A tryptophan sits in the loop between two long helices of this target, a WXG100 family type VII secretion target from Kitasatospora. Beside it, the helices form a hydrophobic strip bordered by charged side chains, against which a 79-residue minibinder lays two helices of its own. Every structure and binding effect described here is predicted by computation, not measured.

Target sequence: MASDNTITPAEFKVDLAQLADAIVIVGARKDSITNEVSIINGIFQQAESCWTGPAGTSFASFQAEFTQDMLALNDLLAEMVTRMTAAHDQYVQVEEANTANFQTSKA

Starting binder: MKKLKIIAENVKKKLRQLLKLLRDALKDADDDDDDDDDDSKRRRRAARLEEDAKKLDRAADDMDDAVEVVEDKYDDVDA

Structure prediction before any mutation:
């Protein structure tokens, strides 16, 4: 950290709250996407009856690739939640150490 | 972060392709039925296709929201 300790304790706590909010939002969207994979698989079954004919094999390949990409997206979002949580927890540990140091010097 | 953007763009492209196919099927359903007694069947088919298109739109929106939030915070965490 090259900013050389110019950040105030109040600014640090606001940044932590913003990071915590982002973790909650991304996690909620990841959970929604997990559910949407199931819903979209149902749409593929209905679209297959509309899609039909010689394109049936092309449709199956499209469905498989789409499902693969959706699962990969969901896995990456889960990894991002994990990394954001680890960063948040590390920053909380630093804040707790700083608070303990300042507690005895205030009048 | 590059992998997340690439996969999200691929998924969005496939969602747009599926939406186009559903909308084309909806246009064909309007013109293919020619029987008076089939009016309720046309309305049910059109309603199902419209419902499916809304579900695809919601999935695209959820994806955009998740990627946008990650992009906003990723530079703060990784930089």
């Amino acid at each position: 950290m090259a900013s050389d300790n110019t950040i105030t304790p109040a600014e640090f706590k606001v940044d932590l709250a913003q990071l915590a909010d982002a973790i909650v939002i991304v996690g909620a969207r990841k959970d929604s996407i997990t559910n949407e994979v199931s819903i979209i698989n149902g749409i593929f079954q209905q679209a297959e009856s509309c899609w039909t004919g010689p394109a049936g094999t092309s449709f199956a390949s499209f469905q498989a690739e789409f499902t693969q990409d959706m699962l990969a997206l969901n896995d990456l979002l889960a990894e991002m939640v994990t990394r954001m949580t680890a960063a948040h927890d590390q920053y909380v540990q630093v804040e707790e150490a700083n608070t303990a140091n300042f507690q005895t010097s205030k009048a | 972060m590059k992998k997340l953007k690439i996969i999200a763009e691929n998924v969005k492209k496939k969602l747009r392709q599926l939406l186009k196919l559903l909308r084309d099927a909806l246009k064909d359903a309007d013109d293919d039925d020619d029987d008076d007694d089939d009016d309720s069947k046309r309305r049910r088919r059109a309603a199902r296709l419209e419902e499916d298109a809304k579900k695809l739109d919601r999935a695209a929106d959820d994806m955009d929201d998740a990627v946008e939030v990650v992009e906003d915070k990723y530079d703060d965490v990784d930089a």

Substitution positions refer to the binder. Each mutant is made from, and compared with, the best design so far, called the current lead.

## Mutant 1

K to P at position 14, Q to I at 17 and V to D at 69 give a large predicted loss. In the lead, binder K14 lies across target F62, E65 and F66 and forms a salt bridge with target D69. The mutant has no reliable pose. Proline, which lacks a backbone amide hydrogen, may disrupt the first helix.

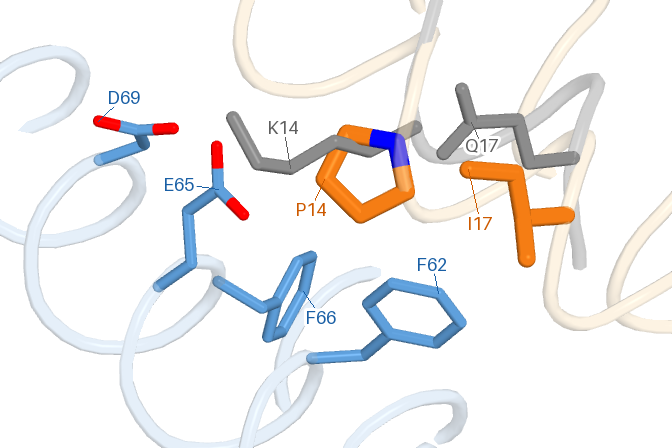
K to P at 14 and Q to I at 17 near target F62, F66 and D69, with old side chains gray, new ones orange and target residues blue. Dashes in these pictures mark polar contacts in a single prediction; the text goes by what most predictions agree on, which may be fewer bonds.

## Mutant 2

With L to P at position 4, Q to E at 17 and L to E at 18, the design ranks lower. The two leucines cover target L77 and F44 in the lead. No dependable placement emerges for the mutant, perhaps because of a helical proline and new charges facing aromatic rings.

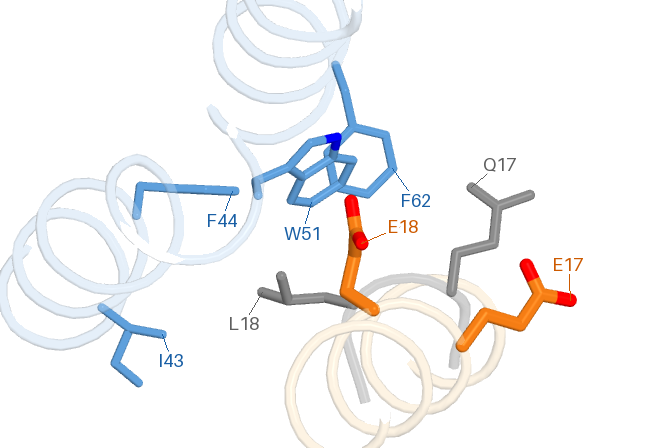
L to E at 18 and Q to E at 17, overlaid on the earlier pose near target F44 and F62.

## Mutant 3

K to H at position 3, A to E at 59 and K to L at 73 make a poorer predicted binder. Binder A59 rests against target E36, so glutamate could be repelled there, while binder K73 lies along target Q18, A22 and M84. The new pose is too uncertain to test that explanation.

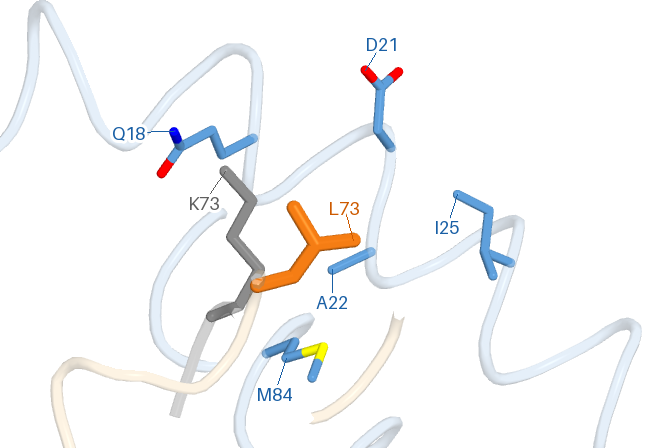
K to L at 73 near target Q18, A22 and M84.

## Mutant 4

After L to F at position 56, D to Y at 62 and V to I at 69, predicted binding is reduced. Binder L56 fits against target I40 and I43, where a rigid ring might sit less well. Without a trustworthy pose, the cause remains open.

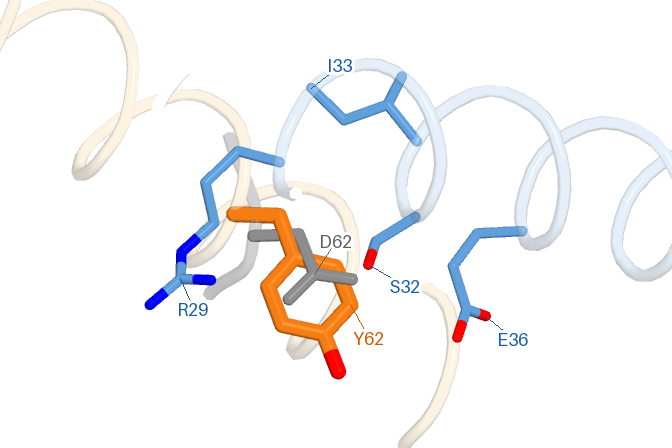
D to Y at 62 near target R29 and E36.

## Mutant 5

I to Y at position 7, V to S at 11 and K to L at 14 bring a predicted loss. In the lead, binder I7 meets target A72, L73 and L76, and binder V11 meets target D69 and M70. New hydroxyl groups may suit this largely nonpolar patch poorly, but the mutant's placement is unresolved.

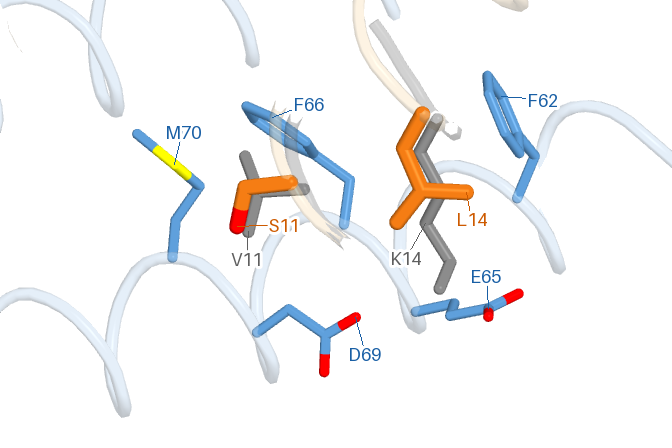
K to L at 14 and V to S at 11 near target F66, D69 and M70.

## Mutant 6

The combination of K to L at position 14, L to R at 56 and D to S at 65 ranks lower, with no settled pose. It removes the salt bridges to target D69 and R29 and puts a charge where leucine covered target I40 and I43. These effects cannot be separated.

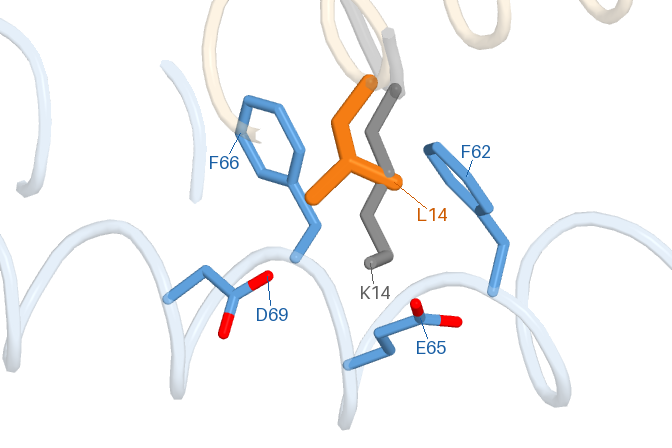
K to L at 14 near target F62, E65, F66 and D69.

## Mutant 7

A to W at position 8 and V to G at 11 give a predicted gain. Alanine only grazed target L73, whereas tryptophan reaches target M70, previously covered by the valine. Glycine's backbone forms a hydrogen bond with target D69.

The pose shifts, bringing binder L15 onto target I40 and F44 while binder M63 leaves target L73. A large side chain one turn from a missing one plausibly lets the helix nestle closer. Both substitutions enter the current lead.

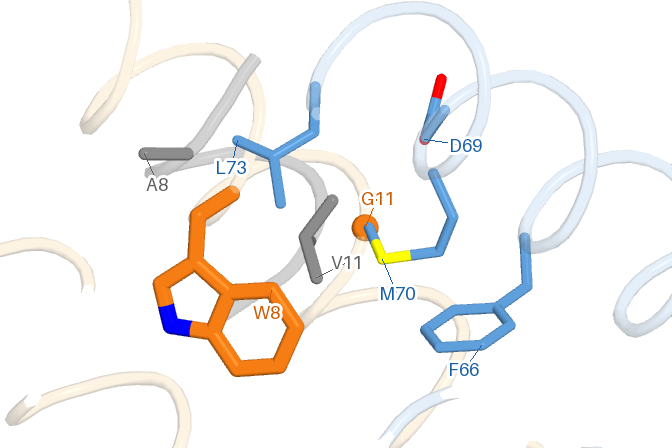
V to G at 11 and A to W at 8 near target F66, D69, M70 and L73.

## Mutant 8

With K to L at position 55 and K to P at 73, predicted binding is sharply reduced. Leucine keeps the contact with target I43. Proline retains target A22 but loses I25, and neighboring binder Y74 leaves target M80 and M84, suggesting a distorted second helix.

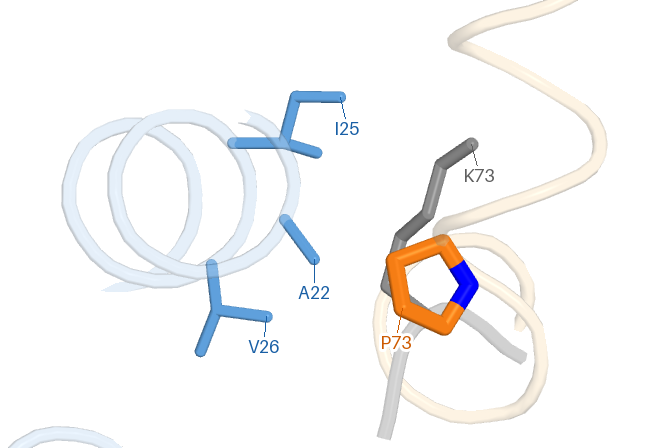
K to P at 73 near target A22, I25 and V26.

## Mutant 9

L to M at position 15, L to Y at 56 and D to H at 62 make a much poorer predicted binder. In the lead, both leucines press on target I40 and F44. Changing them together may spoil this shared core, though the mutant yields no credible pose to confirm it.

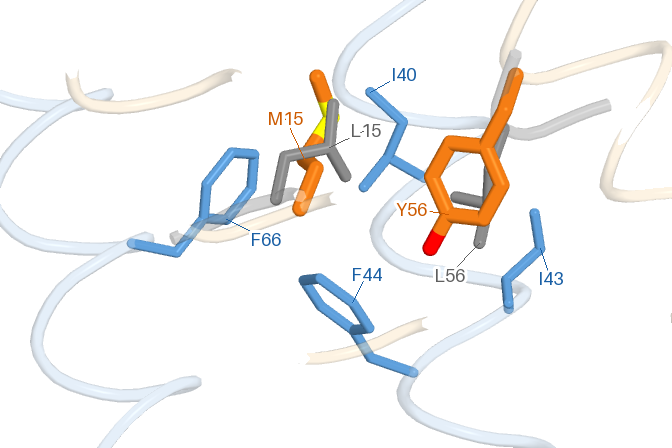
L to M at 15 and L to Y at 56 near target I40, I43, F44 and F66.

## Mutant 10

Following W to Y at position 8 and L to A at 22, the design ranks far lower and its placement becomes uncertain. Both side chains shrink, one over target M70 and the other lightly brushing target I43, A47 and W51. Lost hydrophobic bulk is a possible cause at either site.

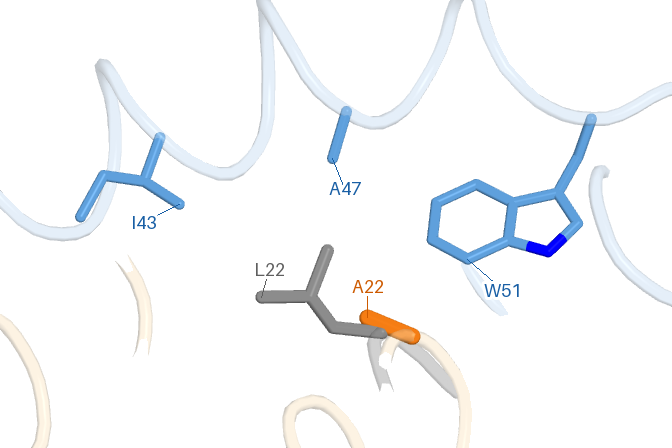
L to A at 22, overlaid on the earlier pose near target I43, A47 and W51.

## Mutant 11

R to H at position 48, L to H at 56 and M to F at 63 cause a large predicted loss, leaving no reliable pose. Binder R48 has no stable target partner. Histidine is a polar replacement against target I40, I43 and F44, and phenylalanine may crowd the space flexible methionine fills beside target I33, E36 and V37.

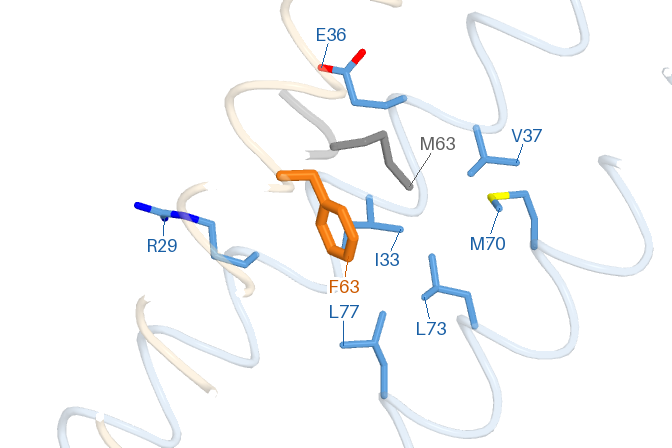
M to F at 63, overlaid on the earlier pose near target I33, E36 and V37.

## Mutant 12

Q to M at position 17 and Y to W at 74 make a better predicted binder. Methionine keeps the contact with target F62 while offering its ring a less polar partner. Tryptophan retains target M80 and M84 and extends to F12 and R83, and binder V77 gains a backbone hydrogen bond with target K13. Either substitution could contribute, and both join the current lead.

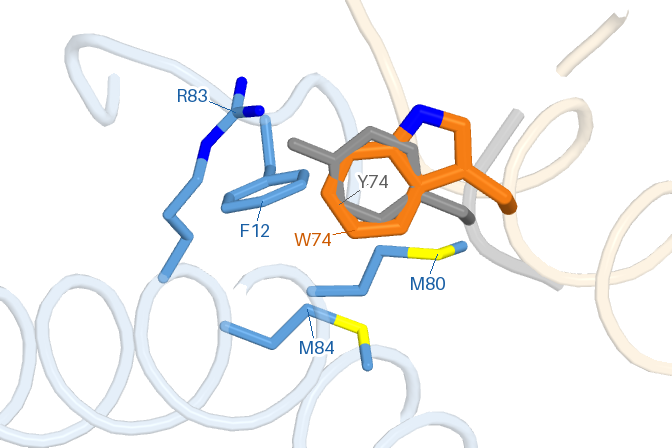
Y to W at 74 near target F12, M80, R83 and M84.

## Mutant 13

D to Y at position 62 and K to F at 73 produce a steep predicted loss. Tyrosine forms a hydrogen bond with target S32, and phenylalanine meets the same target A22, I25 and V26 as lysine did. However, binder W74 loses target F12 and M84. The new ring at 73 may displace its neighbor, although these contacts hardly explain so large a drop.

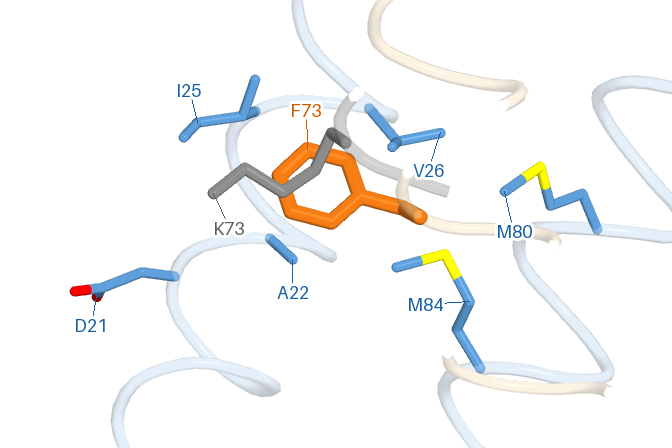
K to F at 73 near target A22, I25, V26 and M84.

## Mutant 14

With L to F at position 15, K to F at 55 and A to L at 59, predicted binding is essentially unchanged. Phenylalanine at 15 keeps target I40, F44 and F66, and the other new side chains reach target I39. The backbone bond to target K13 disappears. The extra bulk seems tolerated without net benefit, so the lead stands.

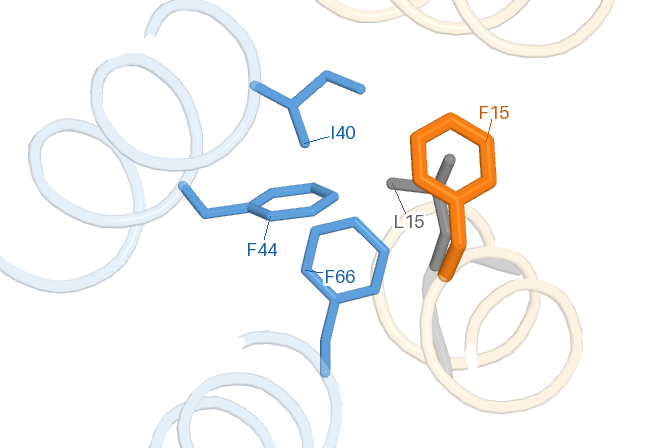
L to F at 15 near target I40, F44 and F66.

## Mutant 15

After K to F at position 14, L to I at 18 and D to F at 78, predicted binding is improved. Phenylalanine at 14 gives up the salt bridge with target D69 and adds target F62 to its contacts with E65 and F66. Binder N10 now hydrogen-bonds to target D69, perhaps compensating. Isoleucine preserves the packing against target F44, F59, F62 and Q63.

At 78, a loosely placed aspartate becomes a ring resting on target M84 and A87, while contacts with target F12 and K13 fade. Better hydrophobic coverage may explain the gain. All three substitutions carry forward.

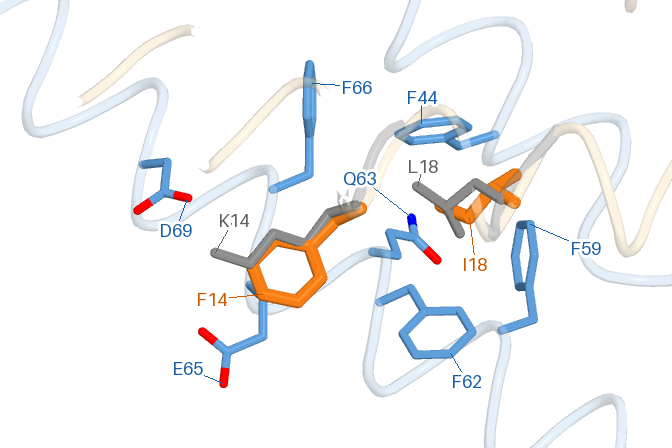
L to I at 18 and K to F at 14 near target F44, F59, F62, F66 and D69.

## Mutant 16

R to L at position 43 and V to D at 69 rank about level with the current lead and are not kept. Position 43 has no lasting target contact either way. Aspartate forms a salt bridge with target R29, which may only repay the cost of shedding water. Its tolerance here also suggests it was not the main problem in mutant 1.

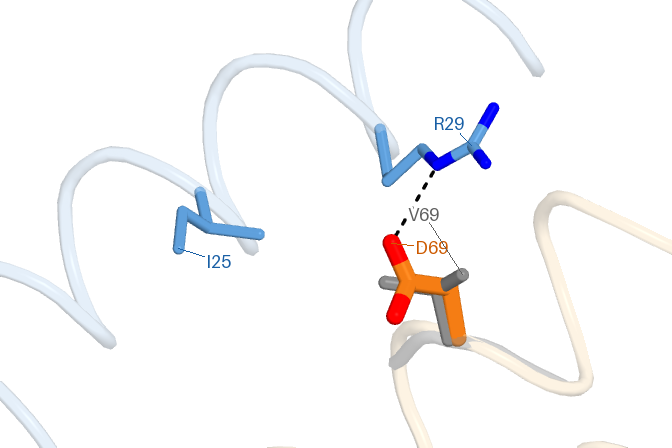
V to D at 69 near target I25 and R29.

## Mutant 17

With I to H at position 18, L to F at 21 and L to E at 49, the design ranks far lower. Histidine keeps target F44 but loses F59, F62 and Q63, and phenylalanine loses target W51 and S58. Position 49 still just skims target C50. The backbone bond from binder G11 to target D69 also breaks, suggesting that a poor fit in the aromatic patch unseats the helix.

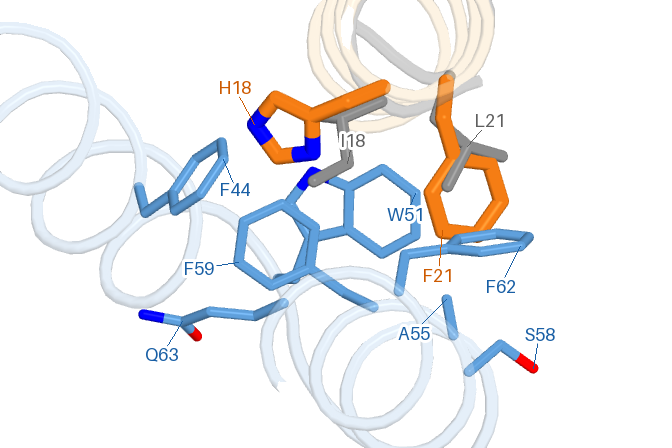
I to H at 18 and L to F at 21 near target F44, W51, F59 and F62.

## Mutant 18

A to R at position 25 and D to N at 62 leave predicted binding about the same. Arginine lies against target W51 and hydrogen-bonds to the backbone of target C50. Asparagine replaces a like-charge encounter with target E36 by a hydrogen bond. Water may compete for these peripheral bonds, and neither substitution is kept.

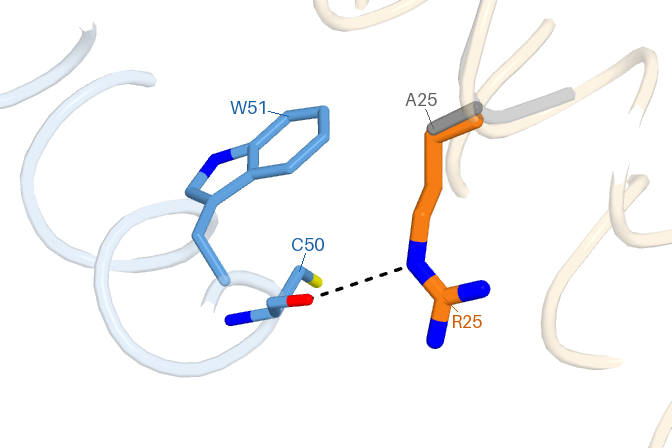
A to R at 25 near target C50 and W51.

## What the target favors

The best design is mutant 15, which includes the substitutions of mutants 7 and 12. It ranks far higher than the start and has a confidently predicted interface.

Final binder: MKKLKIIWENGKKFLRMILKLLRDALKDADDDDDDDDDDSKRRRRAARLEEDAKKLDRAADDMDDAVEVVEDKWDDVFA

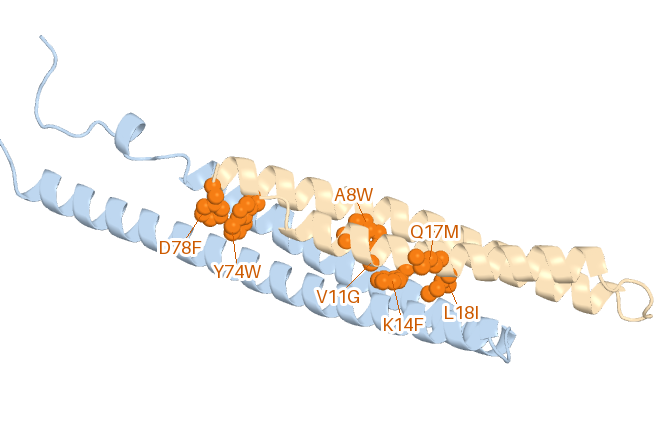
The final complex, with the target pale blue, the binder pale orange and side chains that differ from the start as orange spheres.

The predictions favor hydrophobic side chains fitted to each part of the strip, though grouped substitutions leave individual contributions uncertain. On the binder's first helix, F14, L15, M17, I18 and L21 cover the target's aromatic patch of F44, W51, F59, F62 and F66. Binder W8 covers target M70, while binder N10 and the backbone of G11 satisfy target D69. On the second helix, binder L56 and M63 meet the aliphatic surface from target I33 to I43, and W74 and F78 supply large rings around target M80, M84 and A87.

The predictions disfavor helical prolines, polar residues at binder position 18, and combinations that replace binder L56 or K73. Added hydrogen bonds and salt bridges at the rim bring no clear predicted gain.